# Minibinder design against a DUF5975 family protein

The target is a DUF5975 family protein from Pseudobutyrivibrio.

Target sequence: MFIIRIQEYEELNFTYTHKIQCSSRDFIEEVQKNQDKFNSDILIIVDSEQAEIYYNDNRKKDLKNINVWPAKKVRIESNISEFKSKLQELDTVLDSNRIENQKRYCIIKLIRFDDNFLIMDVYLKTKERVL

Starting binder sequence: MKEFLVKVEDGKYIAIKQENLKASNSISDPDKRFFLRVSSEEEAEESSKAFQEAVKKVLIEQGEEPNYLITTGKENDDGSVELIADVYL

Predicted starting complex, target first:
């Protein structure tokens, strides 16, 4: 199963305490490996070489925040086995909307992740403000 | 990487461009960095949202397309905190 929904949003705020860095090809495995550390939502920033996984262990004195400005939000619901093959379809949508001189990266909020299934929101800065 | 010192004057946040240039080599390296020093962790928590909004306003005034930024705090030995906003365009 692979479902794509495109939406608009004003902005995202994400508070974190910890960051894990890994290769861009390994972030699914890295999330699986560290699943017991993730008490809440996870934000992942991925480019062609590296991924950074941000999470919150529910400490109150956190001054660390990621703010993502208005762009498009793409909701993906997929089996993990199908997810890798479907990223190319998402990349096509990204490339058609990407600002040409912008660094190539994806901002991913992981909504649900279990052994076989994921739900994520991908946040995209586009060539044009839709709002 | 461009750096900006932020000061609060008459309740307004003002960004002052610094002359330093720093190399960038990964997704963790920002395009722009903004600094605001506050006297305590409590003040940092109270100021963090206003600082973030001020950085966004400055970026819009510079003609930048909104994207994402990461705000952190670095505590100094005297108990003061440096709020840092790393901007990714």
């Amino acid at each position: 199963m692979f479902i794509i929904r495109i939406q608009e949003y004003e902005e995202l705020n994400f508070t974190y305490t910890h960051k894990i860095q890994c290769s861009s090809r390994d972030f699914i495995e890295e999330v699986q490996k560290n699943q017991d550390k993730f008490n809440s939502d996870i934000l992942i920033i991925v480019d062609s070489e590296q991924a950074e996984i941000y999470y919150n262990d529910n400490r109150k004195k956190d001054l660390k925040n990621i703010n993502v400005w208005p762009a498009k939000k793409v909701r993906i619901e997929s089996n993990i086995s199908e997810f890798k093959s479907k990223l190319q379809e998402l990349d096509t949508v990204l490339d058609s909307n990407r600002i040409e001189n912008q660094k190539r990266y994806c901002i991913i909020k992981l909504i649900r992740f279990d052994d076989n299934f994921l739900i994520m929101d991908v946040y995209l800065k586009t060539k044009e403000r839709v709002l | 990487m461009k750096e900006f010192l932020v000061k609060v004057e008459d309740g307004k946040y003002i960004a002052i461009k610094q002359e330093n240039l720093k190399a960038s080599n990964s997704i963790s390296d920002p395009d722009k960095r903004f600094f605001l020093r506050v006297s305590s962790e409590e003040e940092a928590e109270e100021s963090s949202k206003a600082f973030q909004e001020a950085v966004k306003k400055v970026l819009i005034e510079q003609g930048e397309e909104p994207n994402y930024l990461i705000t952190t705090g670095k505590e100094n030995d005297d108990g003061s905190v440096e709020l840092i906003a790393d901007v990714y365009l």

Every structure and binding outcome here comes from prediction, and none has been measured.

## Trial 1

Replacing the binder's asparagine 67 with valine gives a design expected to be a much stronger binder. This strand position keeps its backbone hydrogen bond with target Trp69, while its packing shifts from target Lys125 to Tyr105 and Ile107. Binder Glu53 also no longer sits near the like-charged target Glu11. Asparagine is poorly suited to strands, so its removal may matter as much as the new packing. The Val67 design becomes the template on which further replacements are made.

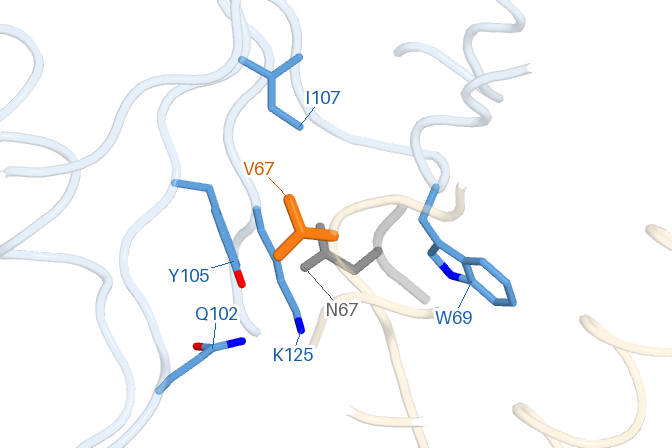
Asparagine 67 to valine near target Trp69, Tyr105, Ile107 and Lys125, with the old side chain in gray, the new one in orange and target residues in blue. These views use one predicted model apiece and draw its polar contacts as dashes; some don't hold up in repeat predictions, and the text doesn't count them.

## Trial 2

With the binder's leucine 89 changed to alanine, a much weaker binder is expected. This last residue of the chain only grazes target Lys103, Tyr105 and Lys125 in either form, though binder Val67 loses its packing against target Ile107. Such small changes hardly explain the drop; a large side chain here may help support neighbouring binder residues. Leu89 stays.

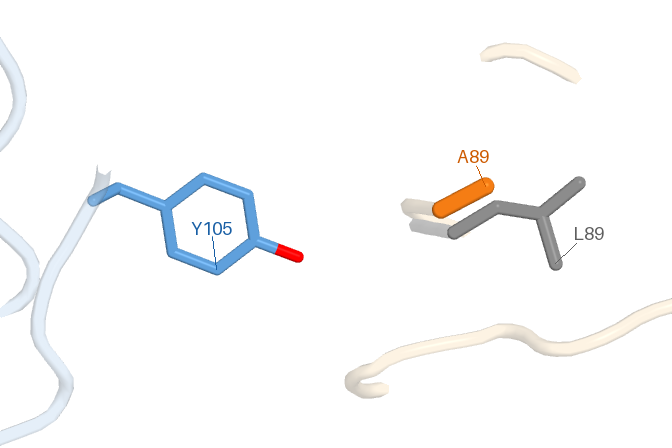
Leucine 89 to alanine, beside target Tyr105.

## Trial 3

Three binder replacements come together: aspartate 31 to serine, lysine 56 to glutamine and threonine 71 to isoleucine. The result is expected to be a much weaker binder, and no reliable complex is predicted. In the template, Asp31 forms a salt bridge with target Lys103, helix residue Lys56 forms another with target Glu11, and Thr71 pairs its backbone with target Asn65. Neutral side chains cannot keep those salt bridges, but no single replacement can be blamed. None is kept.

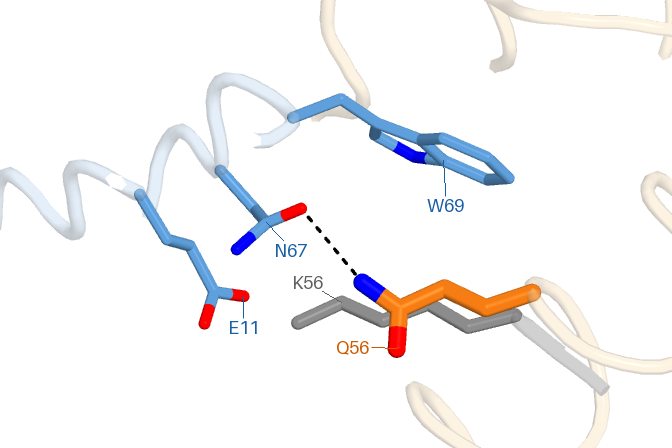
Lysine 56 to glutamine, with target Glu11, Asn67 and Trp69.

## Trial 4

Changing binder leucine 69 to phenylalanine is expected to make a weaker binder. The backbone hydrogen bond with target Asn67 survives, but the side chain now rests on Asn67 instead of target Trp69. Along the same binder strand, Val67 loses contact with target Ile107 and Tyr68 with target Ile66. Those nonpolar losses seem to outweigh a new backbone hydrogen bond from binder Ile27 to target Lys103 in this setting. The template is unchanged.

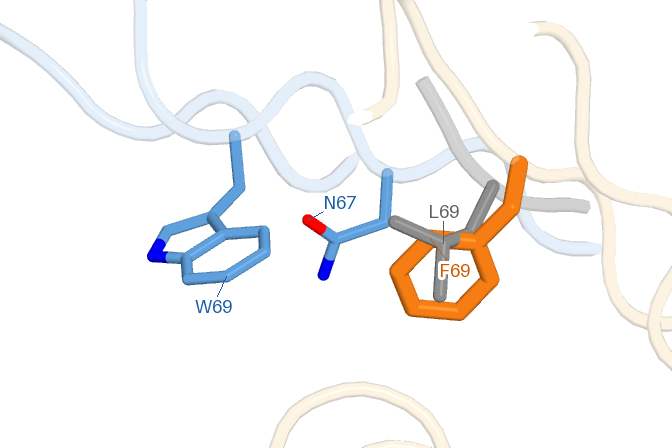
Leucine 69 to phenylalanine, next to target Asn67 and Trp69.

## Trial 5

The binder's tyrosine 68 becomes leucine, and the design is expected to be a weaker binder. Tyrosine spans a hydrophobic patch formed by target Ile45, Ile66, Val68, Tyr105 and Ile107. Leucine reaches most of it but misses Ile66, and binder Ile60 and Val67 lose packing too. A broad aromatic ring probably fills this surface better, and Tyr68 remains.

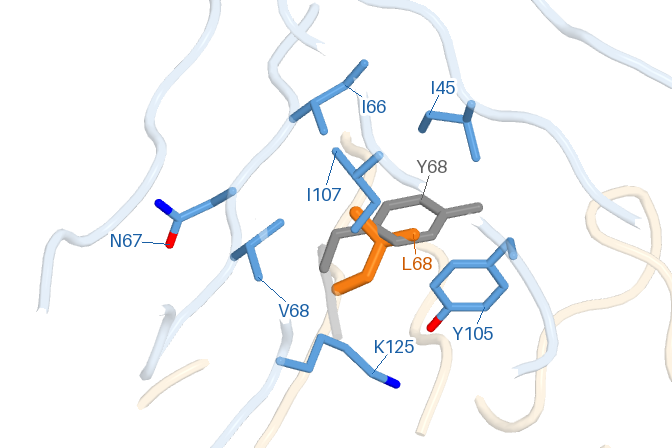
Tyrosine 68 to leucine, among target Ile45, Ile66, Val68, Tyr105 and Ile107.

## Trial 6

This trial changes binder proline 66 to tyrosine, threonine 72 to methionine and tyrosine 88 to isoleucine. A much weaker binder is expected, with no dependable placement on the target. In the template, Pro66 lies against target Trp69, Tyr88 lies against target Tyr105, and Thr72 makes only glancing contact. Losing the rigid proline or the aromatic ring could each be costly, but their effects cannot be separated. All three are dropped.

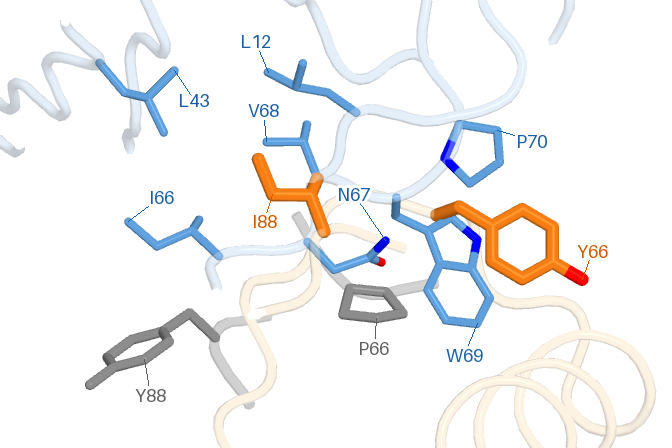
Tyrosine 88 to isoleucine and proline 66 to tyrosine, laid onto the template's pose, with target residues including Leu43, Val68, Trp69 and Pro70.

## Trial 7

Binder proline 66 to lysine, leucine 69 to isoleucine and valine 81 to isoleucine together give what is expected to be a much weaker binder. The prediction settles on no convincing complex. Pro66 and Leu69 both contact target Trp69 in the template, whereas Val81 only brushes target Leu63. Disturbed packing around the tryptophan is a plausible cause, though proline is again not tested alone. The template stands.

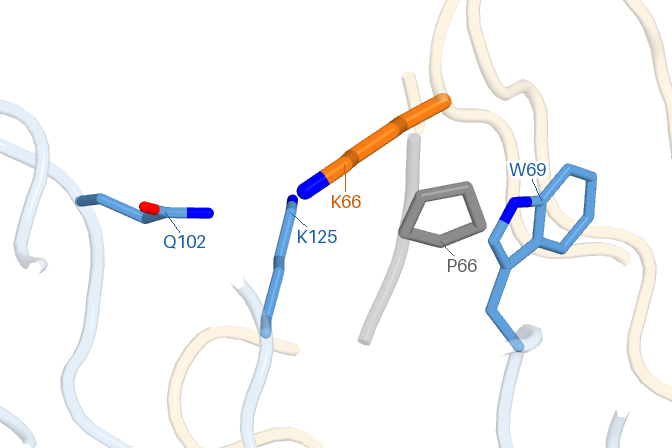
Proline 66 to lysine, laid onto the template's pose, near target Trp69, Gln102 and Lys125.

## Trial 8

When binder tyrosine 68 is replaced by valine, the design is expected to be a much weaker binder. Valine still meets target Val68, Tyr105 and Ile107 but reaches neither Ile45 nor Ile66. Binder Leu59 also comes away from target Trp69. From tyrosine through leucine to valine, the predictions worsen as the side chain shrinks, suggesting that this patch needs to be filled. Tyr68 is retained.

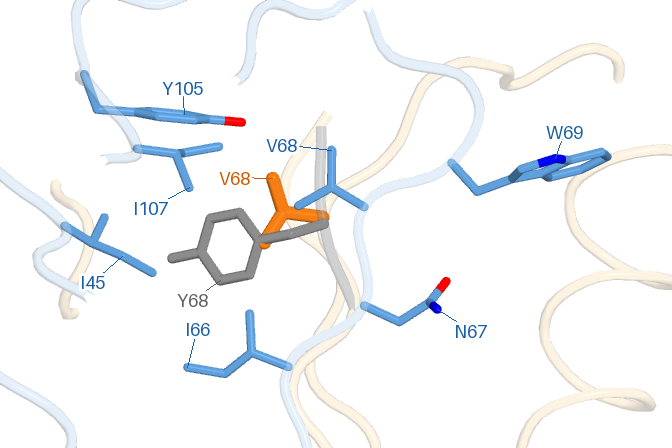
Tyrosine 68 to valine, with target Ile45, Ile66, Val68, Tyr105 and Ile107.

## Trial 9

The binder takes serine 48 to phenylalanine, valine 67 to serine and tyrosine 68 to phenylalanine, and is expected to be a weaker binder. Phe68 covers the same patch as tyrosine, and Phe48 adds packing from the helix onto target Leu63, Lys64 and Asn65. However, Ser67 loses the backbone hydrogen bond with target Trp69 and the contact with target Ile107, while binder Glu53 again approaches target Glu11. Looser strand pairing may contribute, but the responsible replacement is unclear. The set is discarded.

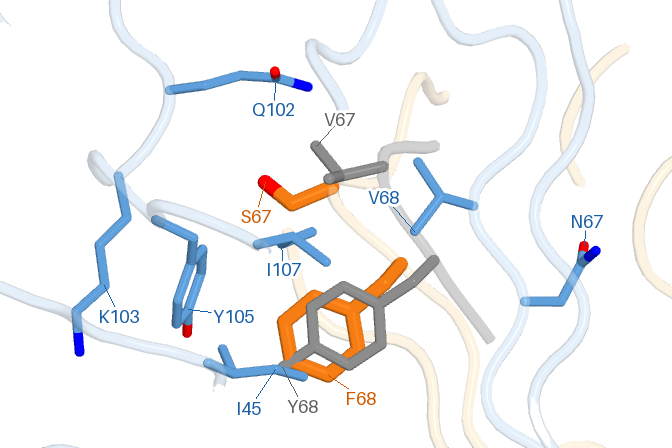
Tyrosine 68 to phenylalanine and valine 67 to serine, facing target Ile45, Val68, Tyr105 and Ile107.

## Trial 10

A weaker binder is expected from replacing binder isoleucine 70 with glutamine. Isoleucine packs against target Tyr16 and Ile66. Glutamine keeps the Ile66 contact and forms hydrogen bonds with target Tyr16 and Tyr54. These probably do not repay the lost nonpolar packing and the cost of taking an amide out of water. Ile70 stays in the template.

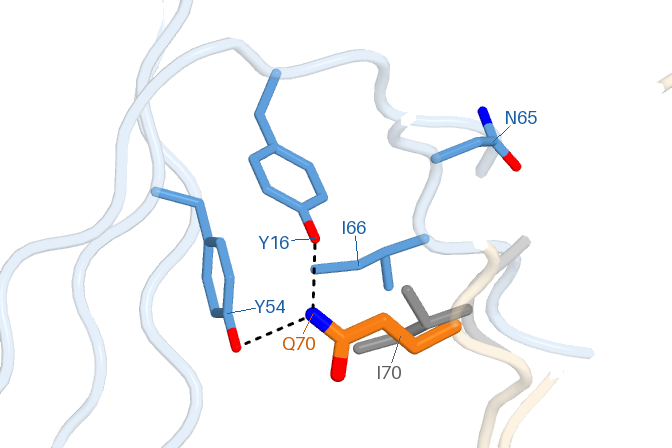
Isoleucine 70 to glutamine, with target Tyr16, Tyr54, Asn65 and Ile66.

## Trial 11

Binder tyrosine 68, leucine 69 and leucine 89 all become phenylalanine. This design is expected to be a stronger binder. Phe68 preserves the tyrosine's contacts without its polar hydroxyl, Phe69 trades packing on target Trp69 for Asn67, and Phe89 only skims target Tyr105. Elsewhere, binder Ile27 gains target Ile45, binder Ala44 gains target Leu63, and binder Gln52 moves a hydrogen bond from target Asn65 to Asn13. Binder Val67 loses target Ile107.

Phe69 alone was unfavourable, so either its partners outweigh it or it fits better beside them. The credit belongs to the combination, which becomes the new template.

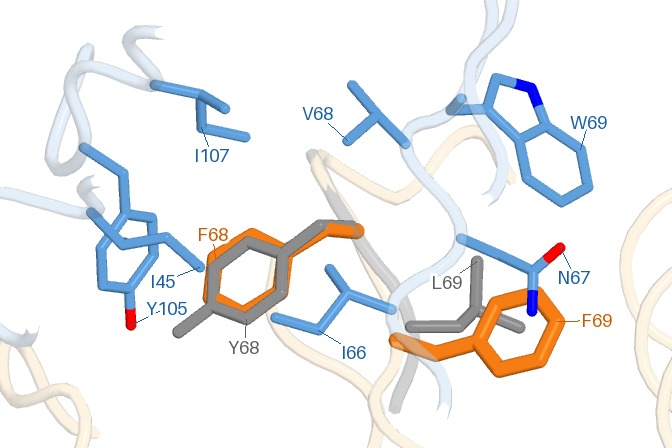
Tyrosine 68 and leucine 69 to phenylalanine, against target Ile45, Ile66, Asn67, Val68, Trp69, Tyr105 and Ile107.

## Trial 12

Changing binder valine 67 to serine leaves a design expected to be about as strong a binder as the template. Serine gives up the packing on target Tyr105, but this time the backbone hydrogen bond with target Trp69 holds. In this template, strand pairing appears to matter more than the side chain's nonpolar contact. With no gain, Val67 remains.

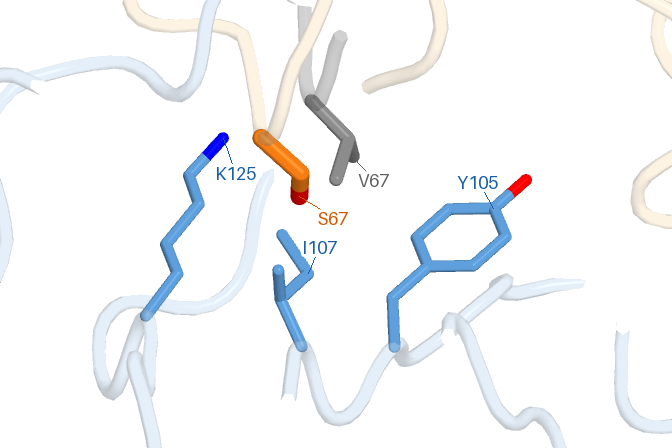
Valine 67 to serine, near target Tyr105, Ile107 and Lys125.

## Trial 13

Binder serine 48 to phenylalanine, now on its own, is expected to yield a much weaker binder, and the predicted complex is no longer trustworthy. The small serine sits on the helix, just touching target Leu63 and Asn65. A ring found room here in trial 9, though without a net benefit, so it may crowd the helix against the target's strand. Ser48 is kept.

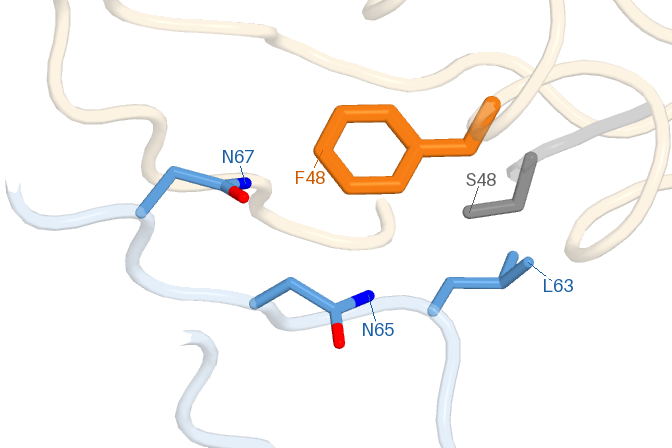
Serine 48 to phenylalanine, laid onto the template's pose, beside target Leu63, Asn65 and Asn67.

## Trial 14

With binder serine 28 changed to asparagine, the design is expected to be neither a stronger nor a weaker binder. This loop residue goes from brushing target Gln50 to brushing Gln21 and Glu52 as well, while binder Ile27 loses packing on target Asp47 and Tyr105. The edge of the interface seems to accept either small polar residue. The template keeps Ser28.

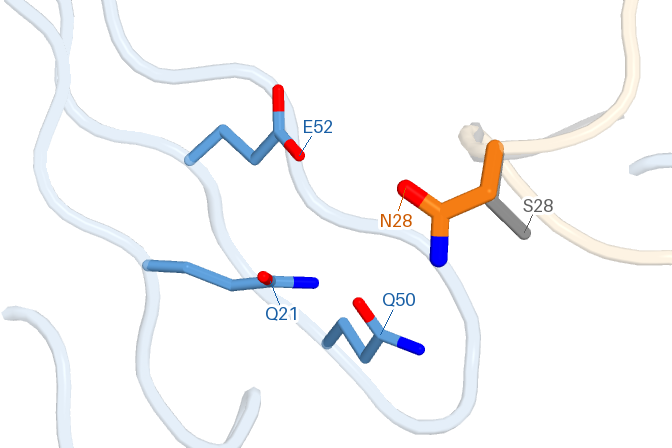
Serine 28 to asparagine, near target Gln21, Gln50 and Glu52.

## Trial 15

The binder's isoleucine 27 goes to leucine, aspartate 31 to glutamate and phenylalanine 69 back to leucine. The combination is expected to be a weaker binder. Leu27 keeps target Ile45 and Glu52 but loses Tyr105 and Asp47, including the backbone hydrogen bond to the latter. Position 31 has no lasting contact in either form. Leu69 regains target Trp69, while binder Gln52 exchanges its hydrogen bonds with target Asn13 and Asn67 for one with Asn65. Changes at either the loop or the helix could account for the decline. Nothing is carried forward.

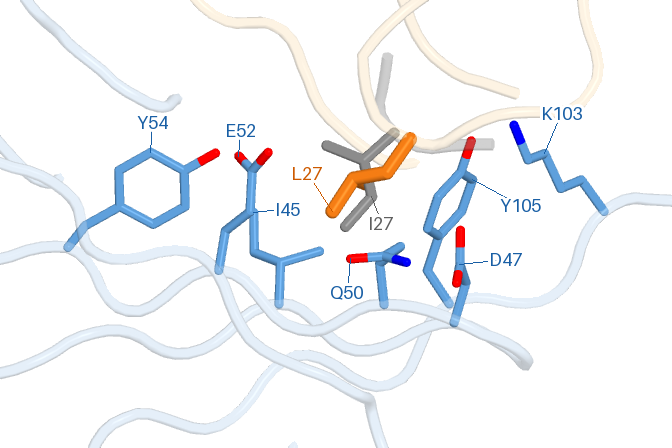
Isoleucine 27 to leucine, with target Ile45, Asp47, Glu52 and Tyr105.

## Trial 16

Replacing binder serine 28 with asparagine, glutamate 46 with lysine and serine 48 with phenylalanine is expected to give a much weaker binder. No reliable binding arrangement emerges. Asn28 alone was neutral and Glu46 has no stable target contact, whereas Phe48 alone produced the same loss. Phe48 is therefore the likely cause, and the effect of the charge reversal remains unknown. The template is retained.

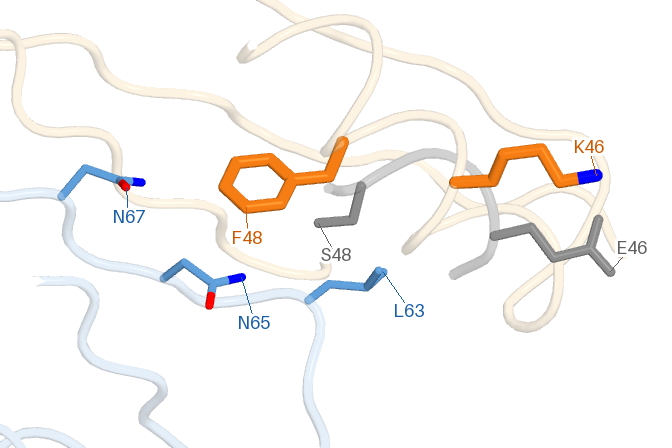
Serine 48 to phenylalanine and glutamate 46 to lysine, laid onto the template's pose, with target Leu63, Asn65 and Asn67.

## Trial 17

Binder lysine 12 to glutamate, serine 28 to asparagine and serine 80 to threonine produce a design expected to be an equally strong binder, or nearly so. Strand positions 12 and 80 make no lasting target contact before or after, and Asn28 again touches the target only lightly. Binder Ile27 exchanges target Asp47 for Gln50, and binder Phe68 loses target Ile66, at no apparent cost. These peripheral replacements are not adopted.

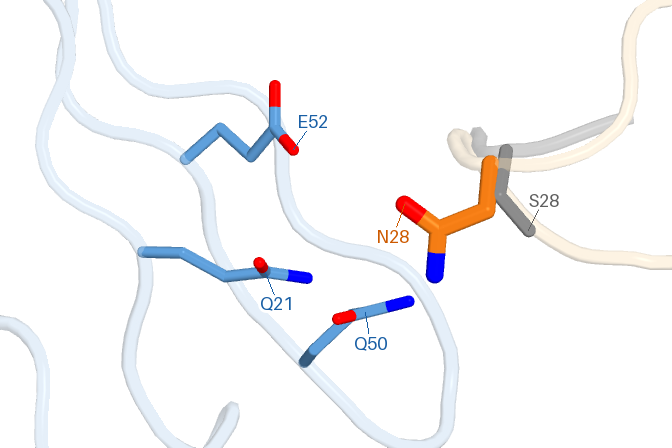
Serine 28 to asparagine, alongside target Gln21, Gln50 and Glu52.

## Trial 18

Changing binder threonine 72 to glutamate is expected to make a much weaker binder. Threonine lightly touches target Tyr16, Leu63 and Lys64; glutamate packs against Lys64 without forming a salt bridge. Binder Phe68 loses target Ile66, but that was harmless in trial 17, so the contacts explain little. A longer side chain may fit poorly here, or threonine's preference for strands may be missed. Thr72 stays.

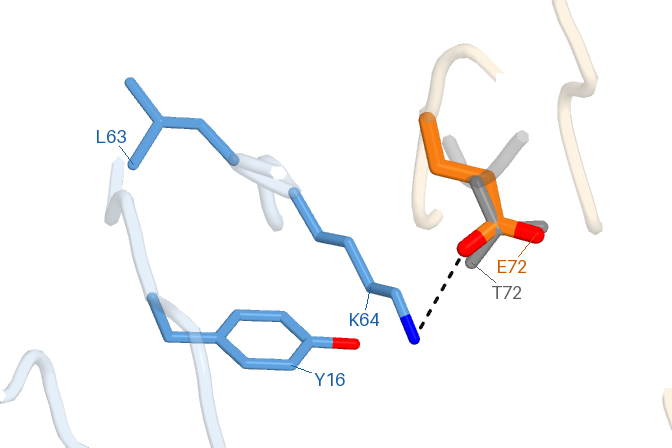
Threonine 72 to glutamate, near target Tyr16, Leu63 and Lys64.

## What the target wants from a binder

The best design is the template from trial 11, carrying Val67, Phe68, Phe69 and Phe89. It is expected to be a much stronger binder than the starting design, and its interface is predicted with confidence.

Final binder sequence: MKEFLVKVEDGKYIAIKQENLKASNSISDPDKRFFLRVSSEEEAEESSKAFQEAVKKVLIEQGEEPVFFITTGKENDDGSVELIADVYF

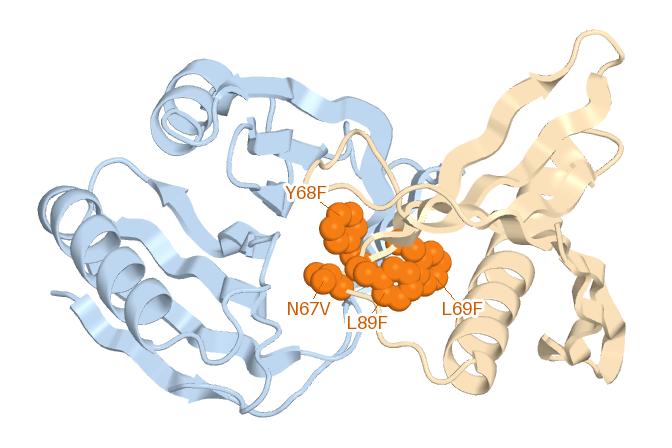
The final complex, with the target in pale blue, the binder in pale orange and side chains that differ from the start as orange spheres.

The predictions favour a binder strand that pairs with the target's, joining the backbones of binder residues 67, 69 and 71 to target Trp69, Asn67 and Asn65. On that strand they prefer an aromatic ring at 68 and nonpolar isoleucine at 70. Valine at 67 improves on asparagine, and serine does about as well in the final setting. Phenylalanine at 69 is favoured only in company with Phe68 and Phe89.

Around the strand, binder Leu59, Ile60 and Pro66 pack against target Trp69, Lys56 supplies a positive charge for target Glu11, and Gln52 hydrogen bonds with target Asn13 and Asn67. Binder Ile27 and Tyr88 both meet target Tyr105. These contacts look worth preserving, although none of these binder residues was replaced alone.

The predictions disfavour smaller aliphatic side chains at binder position 68, glutamine at 70, a bulky ring at 48, glutamate at 72 and alanine at 89. Positions 48, 72 and 89 are sensitive even though they make little direct contact with the target.